Mutating a minibinder against a bacterial MaoC-like protein

The target is a bacterial MaoC-like domain-containing protein.

Target sequence: MVARNRKQESQMFFDDMPLGKRYTTGSKTLTAEAIIEFAKQWDNQPFHVDEEAAKKSVYGGLIASGFHTILTAFNLTLEASDWSESSMGSPGMSEVRWIKPLYAGDTLRVEAEVTASKASKSKPDRGFVDVQYNILNQNDDLVSSYHSTHMLKRRG

Starting binder sequence: SLINEAVLELVDLIIKFVREEKKKKPKEELKKFIEEYEEENLMKVSQEYLDKHFPELSENEKFITKLMVRQQFGQIAYVIIEKE

This is the structural model for those sequences.
């Protein structure tokens, strides 16, 4: 189990997330089958569930729901930065943007950058980290992006 | 579902809207106009359409519909501006 081993060896705390830190996730390919399965449950539009309808649409082919793109990216970030011991939650995300379609068979990865890192003034065991997440396809095109704040414990 | 029908109607209107604006504006002016429209007008215009044509949707359902429409808007604009 890659996630269990990663958890033991790559635990990330507030102290590991200084302003300007950058990291890149692994990649994930979204197949037509996966796109259709997700969208039938969560975003049931012709251009997400029906390849022939999608070909006739403005998109010219089957595309992932924008929510599927964001959730896939989020999962990749959890694999790349293991916060299971340090995360105290997030007050939210902002500036969610859907910029280019993600087509069936496209591969995505996330490039993350810490845009703020501030120790809590009132609670010495934690800090807040703002991260910009840029979701890129196999051609290095920006497909989508979002910004999140994370409350993380200090290592010690 | 009724939400899905509303989304498709709004998407069709958005496609027509972006194509009409493309006829009127040079590419860089169009990009700026569309970006501003997304931020300042899209939600309000969508709400007005839903109030008029889908009054049986609850306010929560209208909110969900608008969110689903917003996820499509930037991608539609990209395809029309850059690929057509």
């Amino acid at each position: 189990m890659v996630a269990r081993n990663r958890k033991q060896e790559s635990q990330m705390f507030f102290d590991d997330m200084p302003l300007g830190k950058r990291y890149t996730t692994g990649s994930k390919t979204l197949t037509a089958e996966a796109i259709i399965e997700f969208a039938k449950q969560w975003d049931n539009q012709p251009f997400h569930v029906d390849e022939e309808a999608a070909k006739k649409s403005v998109y010219g082919g089957l595309i992932a729901s924008g929510f599927h793109t964001i959730l896939t990216a989020f999962n990749l970030t959890l694999e790349a930065s293991d916060w299971s011991e340090s995360s105290m939650g997030s007050p939210g995300m902002s500036e969610v943007r859907w910029i280019k379609p993600l087509y069936a068979g496209d591969t995505l990865r996330v490039e993350a950058e810490v845009t703020a890192s501030k120790a809590s003034k009132s609670k010495p065991d934690r800090g807040f980290v703002d991260v910009q997440y840029n979701i890129l396809n196999q051609n290095d095109d920006l497909v989508s992006s979002y910004h999140s704040t994370h409350m993380l414990k200090r290592r010690g | 579902s009724l939400i899905n029908e509303a989304v498709l109607e709004l998407v069709d209107l958005i496609i027509k809207f972006v194509r009409e604006e493309k006829k009127k504006k040079p590419k860089e002016e169009l990009k700026k106009f569309i970006e501003e429209y997304e931020e300042e007008n899209l939600m309000k215009v969508s709400q007005e359409y839903l109030d008029k044509h889908f009054p049986e949707l609850s306010e929560n359902e209208k909110f969900i519909t608008k969110l689903m429409v917003r996820q499509q808007f930037g991608q539609i604009a990209y395809v029309i501006i850059e690929k057509e």

Nothing here is measured: all structures and binding outcomes are computational predictions.

Is predicted binding worse or better with leucine in place of the binder's Asn4, serine in place of Gln72, aspartate in place of Tyr78 and isoleucine in place of Glu84?

Result: Worse. Leu4 gives up hydrogen bonds to target Asn44 and Gln45, and Ser72 those to target His48 and Tyr59. Asp78 forms a salt bridge with target Lys100 but loses Pro101. The starting design remains the reference, on which every variant is built until one improves on it.

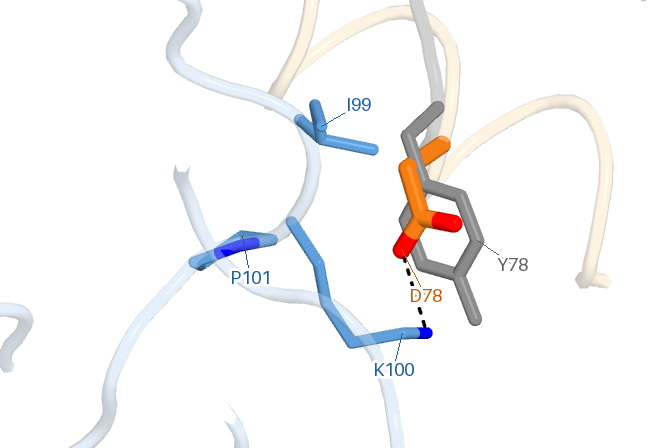
Aspartate in place of Tyr78 near target Ile99, Lys100 and Pro101, with the old side chain gray, the new orange and the target's residues blue. In every panel, a dashed line is a polar contact in that particular model; some don't hold up in repeat predictions, and the text doesn't count them.

With phenylalanine in place of Met68 and lysine in place of Ile80, does predicted binding go down?

Result: Yes, sharply. In the reference, these third-helix residues rest against target Asp43 and Val58, respectively. The variant cannot be placed reliably, so crowding by the ring or a charge beside valine are only possible explanations.

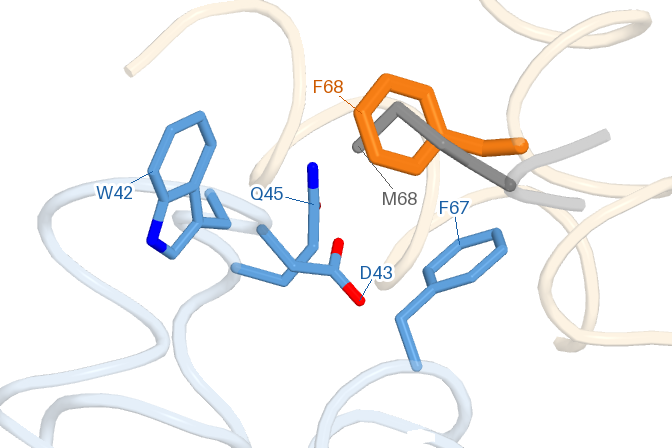
Phenylalanine in place of Met68, overlaid on the reference pose near target Trp42, Asp43 and Phe67.

Relative to the reference, is a variant with aspartate in place of Leu67 and valine in place of Gln71 modelled as a tighter or looser binder?

Result: Far looser, with no dependable bound structure. Both original residues touch target Phe67, and Gln71 hydrogen-bonds to target Asp43 and the Gly66 backbone. Valine's side chain cannot make those bonds, and aspartate probably suits an aromatic neighbour poorly.

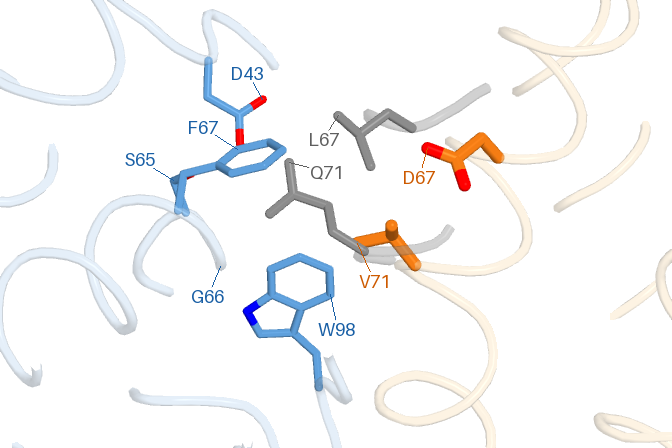
Valine in place of Gln71 and aspartate in place of Leu67, near target Asp43, Gly66 and Phe67.

Might valine in place of Ile76 and phenylalanine in place of Val79 be expected to weaken binding?

Result: Yes, greatly. In the reference, Ile76 meets target Tyr59, and Val79 meets target Val58 and Pro101. The new contacts are uncertain, but both mutations remain hydrophobic, which suggests a problem of shape.

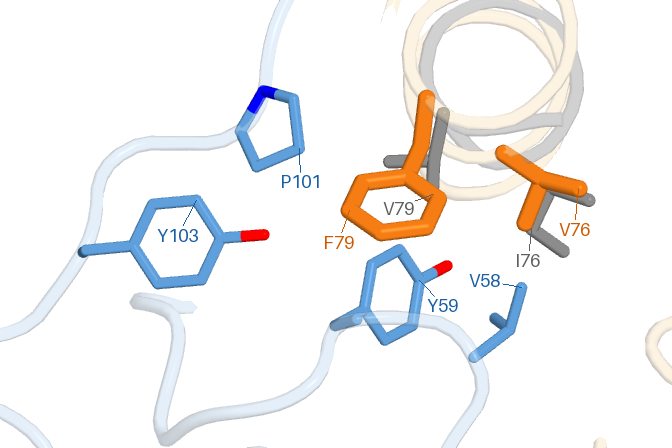
Phenylalanine in place of Val79 and valine in place of Ile76, near target Val58, Tyr59 and Pro101.

Would isoleucine in place of Leu67 and methionine in place of Gln72 mature the predicted affinity?

Result: No, they erode it severely, and no convincing complex emerges. Methionine lacks the amide with which Gln72 bonds to target His48 and Tyr59, though isoleucine's branching might also spoil the fit against target Phe67.

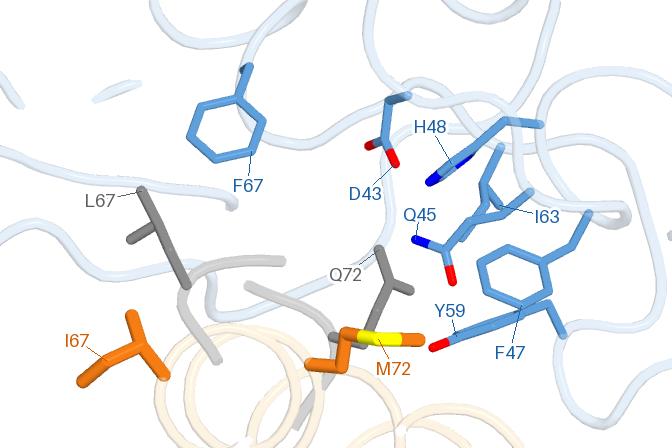
Methionine in place of Gln72 and isoleucine in place of Leu67, near target His48, Tyr59 and Phe67.

Is computed binding worse or better with serine in place of Val7, leucine in place of Met68, isoleucine in place of Gln75 and tyrosine in place of Ile80?

Result: Much worse. All the replaced residues touch the target: Val7 at Gln45, Met68 at Asp43, Gln75 around Trp98 and Ile80 at Val58. With the variant's position unresolved, no single mutation can be blamed.

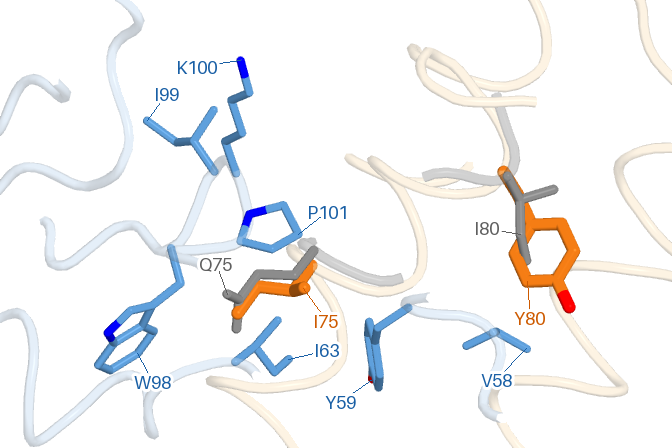
Isoleucine in place of Gln75 and tyrosine in place of Ile80, near target Val58, Trp98 and Pro101.

With arginine in place of Gln71 and methionine in place of Ile76, does predicted binding fall?

Result: Yes, steeply. Arginine might seem a natural partner for target Asp43, but it may be too long for glutamine's niche beside target Gly66, Phe67 and Trp98. Methionine could also disturb the contact with target Tyr59. No trustworthy structure settles the matter.

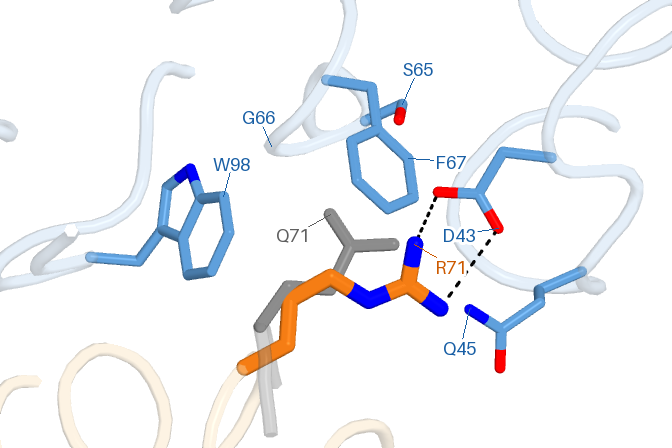
Arginine in place of Gln71, near target Asp43, Gly66, Phe67 and Trp98.

Is modelled binding tighter or looser with isoleucine in place of Val18, serine in place of Glu39, glutamate in place of Val45 and tryptophan in place of Gln75?

Result: Looser. Trp75 keeps glutamine's target contacts and adds His48, Tyr59, Ile63 and Gly66. However, Ser39 loses the salt bridge to target Arg97, and the binder's first helix sheds contacts with target Gln45 and Pro46, perhaps outweighing the gain. Binder positions 18 and 45 make no lasting target contact.

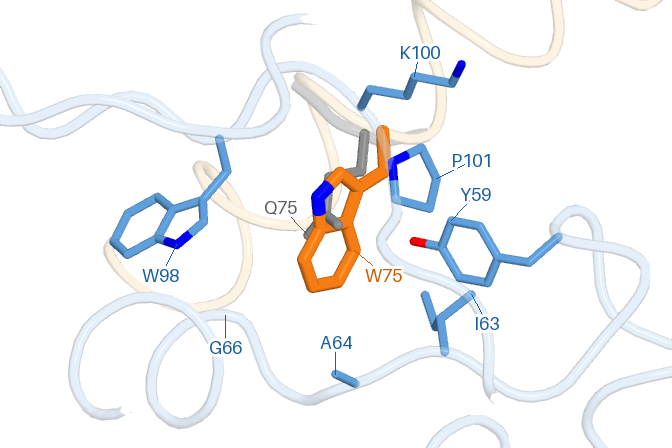
Tryptophan in place of Gln75, near target Tyr59, Ile63, Gly66 and Trp98.

Might a variant with phenylalanine in place of Gln75 and serine in place of Ala77 be expected to bind more poorly?

Result: No; it is predicted to bind better, and becomes the reference. Phe75 retains target Trp98, Lys100 and Pro101 while reaching Tyr59, Ile63 and Gly66, and the first helix gains contacts too. Position 77 has no steady target partner, so the ring filling a largely hydrophobic pocket is the likelier cause, although neither mutation is tested alone.

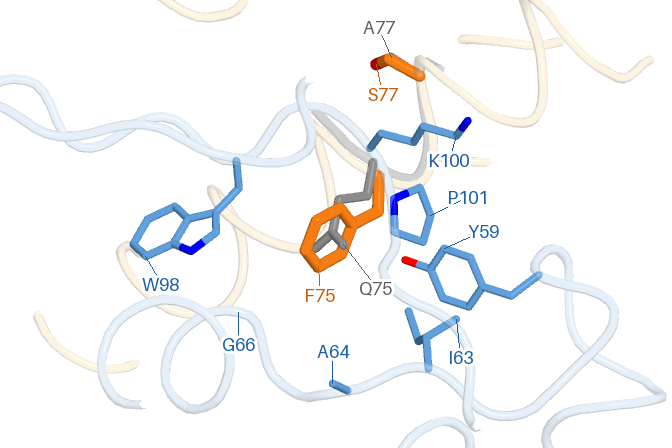
Phenylalanine in place of Gln75 and serine in place of Ala77, with target Tyr59, Ile63 and Trp98.

Would glutamate in place of Asp12 and phenylalanine in place of Tyr37 mature the computed affinity?

Result: No, it stays about flat, and neither is kept. Both mutations are conservative, and neither position steadily engages the target, although a backbone hydrogen bond from binder Asn4 to target Gln45 disappears.

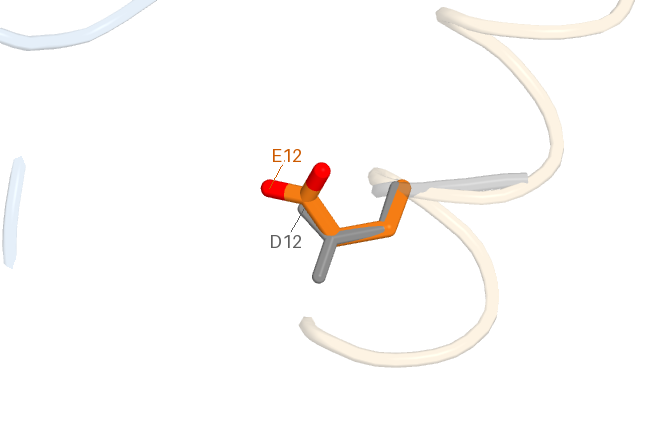
Glutamate in place of Asp12, with no target residue close enough to draw.

Is predicted binding worse or better with methionine in place of Gln72 and valine in place of Phe75?

Result: Far worse. Met72 lies against target Phe47 and Tyr59 but lacks the hydrogen bonds to His48 and Tyr59. The small Val75 no longer reaches target Ile63, Gly66 or Trp98. Both losses plausibly contribute.

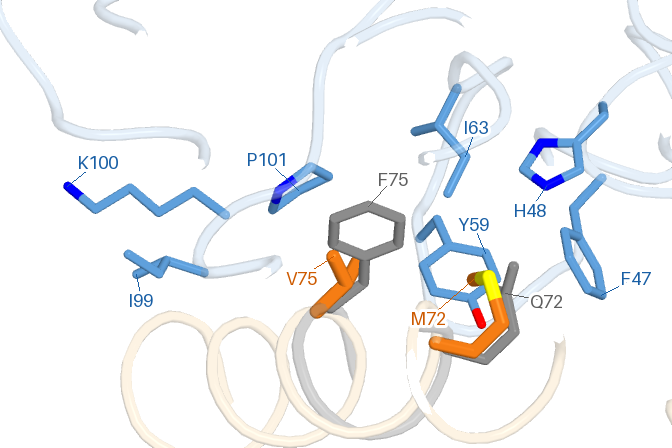
Valine in place of Phe75 and methionine in place of Gln72, near target Phe47, His48, Tyr59 and Ile63.

With serine in place of Tyr78 and arginine in place of Glu84, does modelled binding go down?

Result: Yes, it goes down. Ser78 still touches target Lys100, but loses tyrosine's hydrogen bond to it and the contact with target Pro101. The terminal Glu84 only grazes target Val58, so its replacement probably matters less.

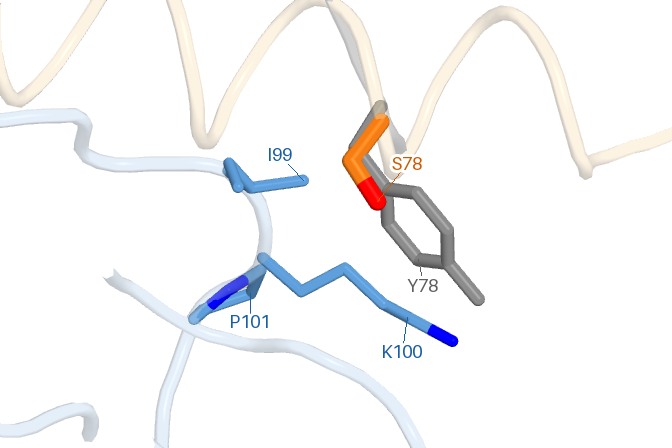
Serine in place of Tyr78, near target Ile99, Lys100 and Pro101.

Do glutamine in place of Tyr78 and threonine in place of Ile80 make predicted binding tighter or looser?

Result: Much looser. Gln78 loses the same interactions as serine, while the smaller, more polar Thr80 scarcely reaches target Val58. Uncovering that hydrophobic residue may explain the larger drop.

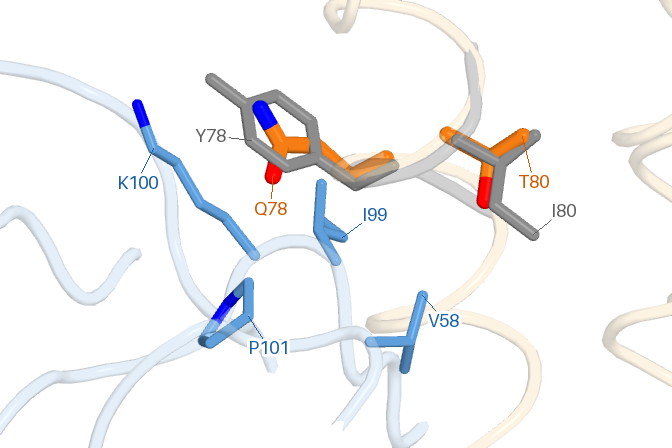
Glutamine in place of Tyr78 and threonine in place of Ile80, near target Val58, Lys100 and Pro101.

Might phenylalanine in place of Leu8 and arginine in place of Glu84 be expected to weaken binding?

Result: Yes, far poorer binding is expected. Leu8, in the first helix, nestles against target Gln45, Pro46 and Phe47, whereas Phe8 keeps only Pro46. Arg84 again finds no steady partner. A flat ring may follow this surface less well than leucine.

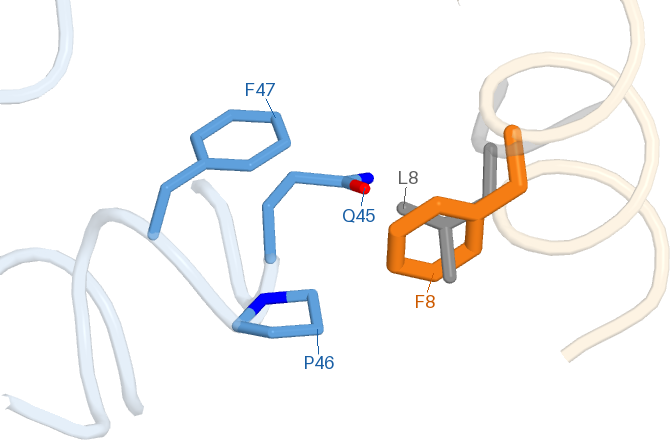
Phenylalanine in place of Leu8, near target Gln45, Pro46 and Phe47.

Would isoleucine in place of Arg19 and phenylalanine in place of Gln72 be predicted to mature affinity?

Result: No, they erode it badly, leaving the binding mode undetermined. Arg19 merely brushes target Val58, so suspicion falls on the loss of Gln72 and its hydrogen bonds.

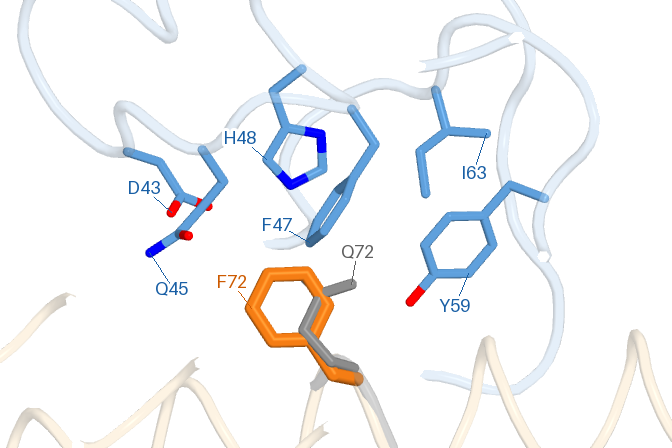
Phenylalanine in place of Gln72, near target Phe47, His48 and Tyr59.

Is computed binding worse or better with arginine in place of Asn4 and leucine in place of Gly74?

Result: Worse. Asn4 hydrogen-bonds to target Gln45 and the Asn44 backbone, whereas the longer arginine only skims that loop. Leu74 settles against target Trp98, but binder Leu8 loses target Gln45 and Phe47, suggesting a less well anchored first helix.

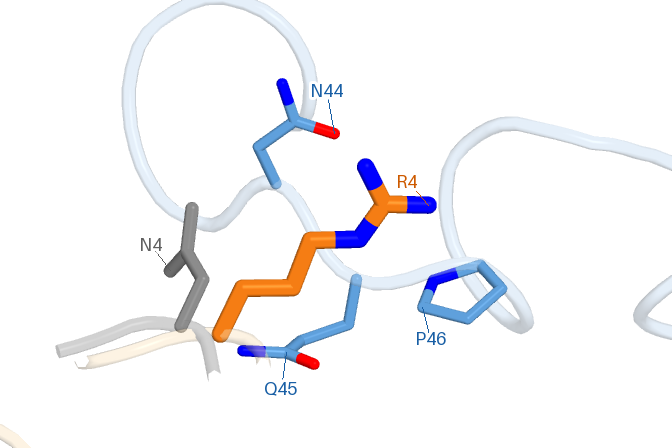
Arginine in place of Asn4, near target Asn44, Gln45 and Pro46.

With phenylalanine in place of Ile15, tryptophan in place of Gly74, aspartate in place of Tyr78 and phenylalanine in place of Ile80, does predicted binding drop?

Result: Yes, heavily. Both isoleucines touch target Val58 in the reference, and Gly74 lies near target Trp98 and Ile99. Added bulk may compound the loss of tyrosine, but without a credible complex this remains conjecture.

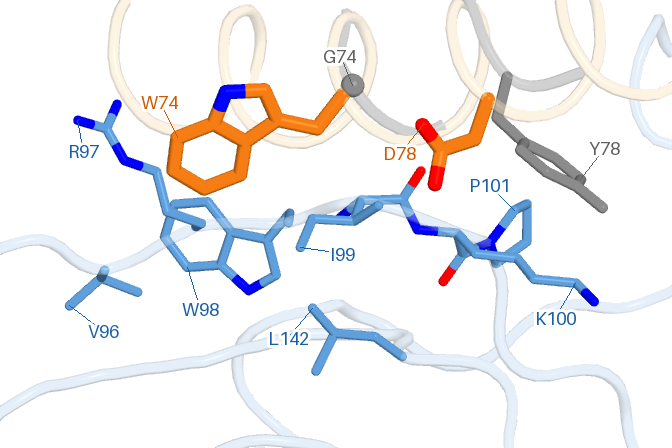
Aspartate in place of Tyr78 and tryptophan in place of Gly74, overlaid on the reference pose near target Trp98, Ile99 and Lys100.

Is modelled binding tighter or looser with leucine in place of Ile15 and histidine in place of Phe75?

Result: Looser. Leu15 preserves the contact with target Val58, but His75 loses target Ile63, Gly66 and Trp98. The smaller, more polar ring appears to fill the pocket less well.

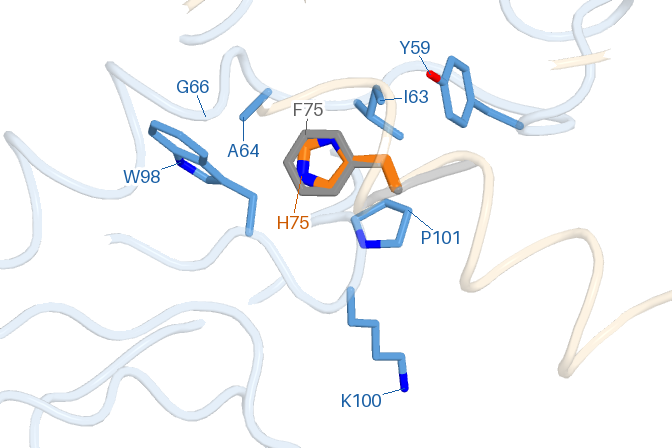
Histidine in place of Phe75, near target Tyr59, Ile63, Gly66 and Trp98.

Might glutamate in place of each of Asp12, Asn41 and Asn60, with asparagine in place of Glu40, be expected to weaken binding?

Result: No; better binding is predicted, and this variant becomes the reference. None of these positions steadily touches the target, and binder Val79 even loses a contact with target Tyr59, so the contacts do not explain the gain.

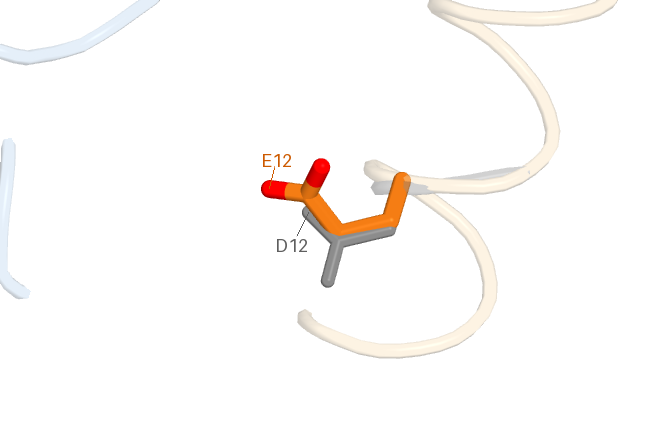
Glutamate in place of Asp12, with no target residue near enough to show.

This variant is the best overall, predicted to bind far better than the start. It carries Glu12, Asn40, Glu41, Glu60, Phe75 and Ser77.

Final binder sequence: SLINEAVLELVELIIKFVREEKKKKPKEELKKFIEEYEENELMKVSQEYLDKHFPELSEEEKFITKLMVRQQFGFISYVIIEKE

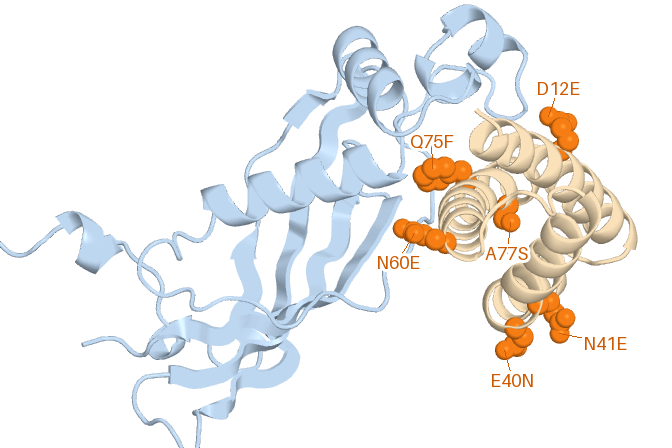
The final complex, with the target pale blue, the binder pale orange and side chains that differ from the start as orange spheres.

What, then, does this target want? Since mutations always come in groups here, each preference is an inference. On the binder's third helix, the predictions favor phenylalanine at 75, among target Tyr59, Ile63 and Trp98. They favor glutamines at 71 and 72 for hydrogen bonds to target Asp43, Gly66, His48 and Tyr59, tyrosine at 78 against target Lys100 and Pro101, and leucine at 67 against target Phe67. Aliphatic side chains at 15, 76, 79 and 80 cover target Val58 and Tyr59. Binder Asn4 and Leu8 hold the target's Asn44 to Phe47 stretch, and binder Glu39 pairs with target Arg97.

The predictions argue against replacing the hydrogen-bonding amides at 4, 71 and 72, shrinking the side chains at 75 and 78, or putting rings at 8, 79 and 80.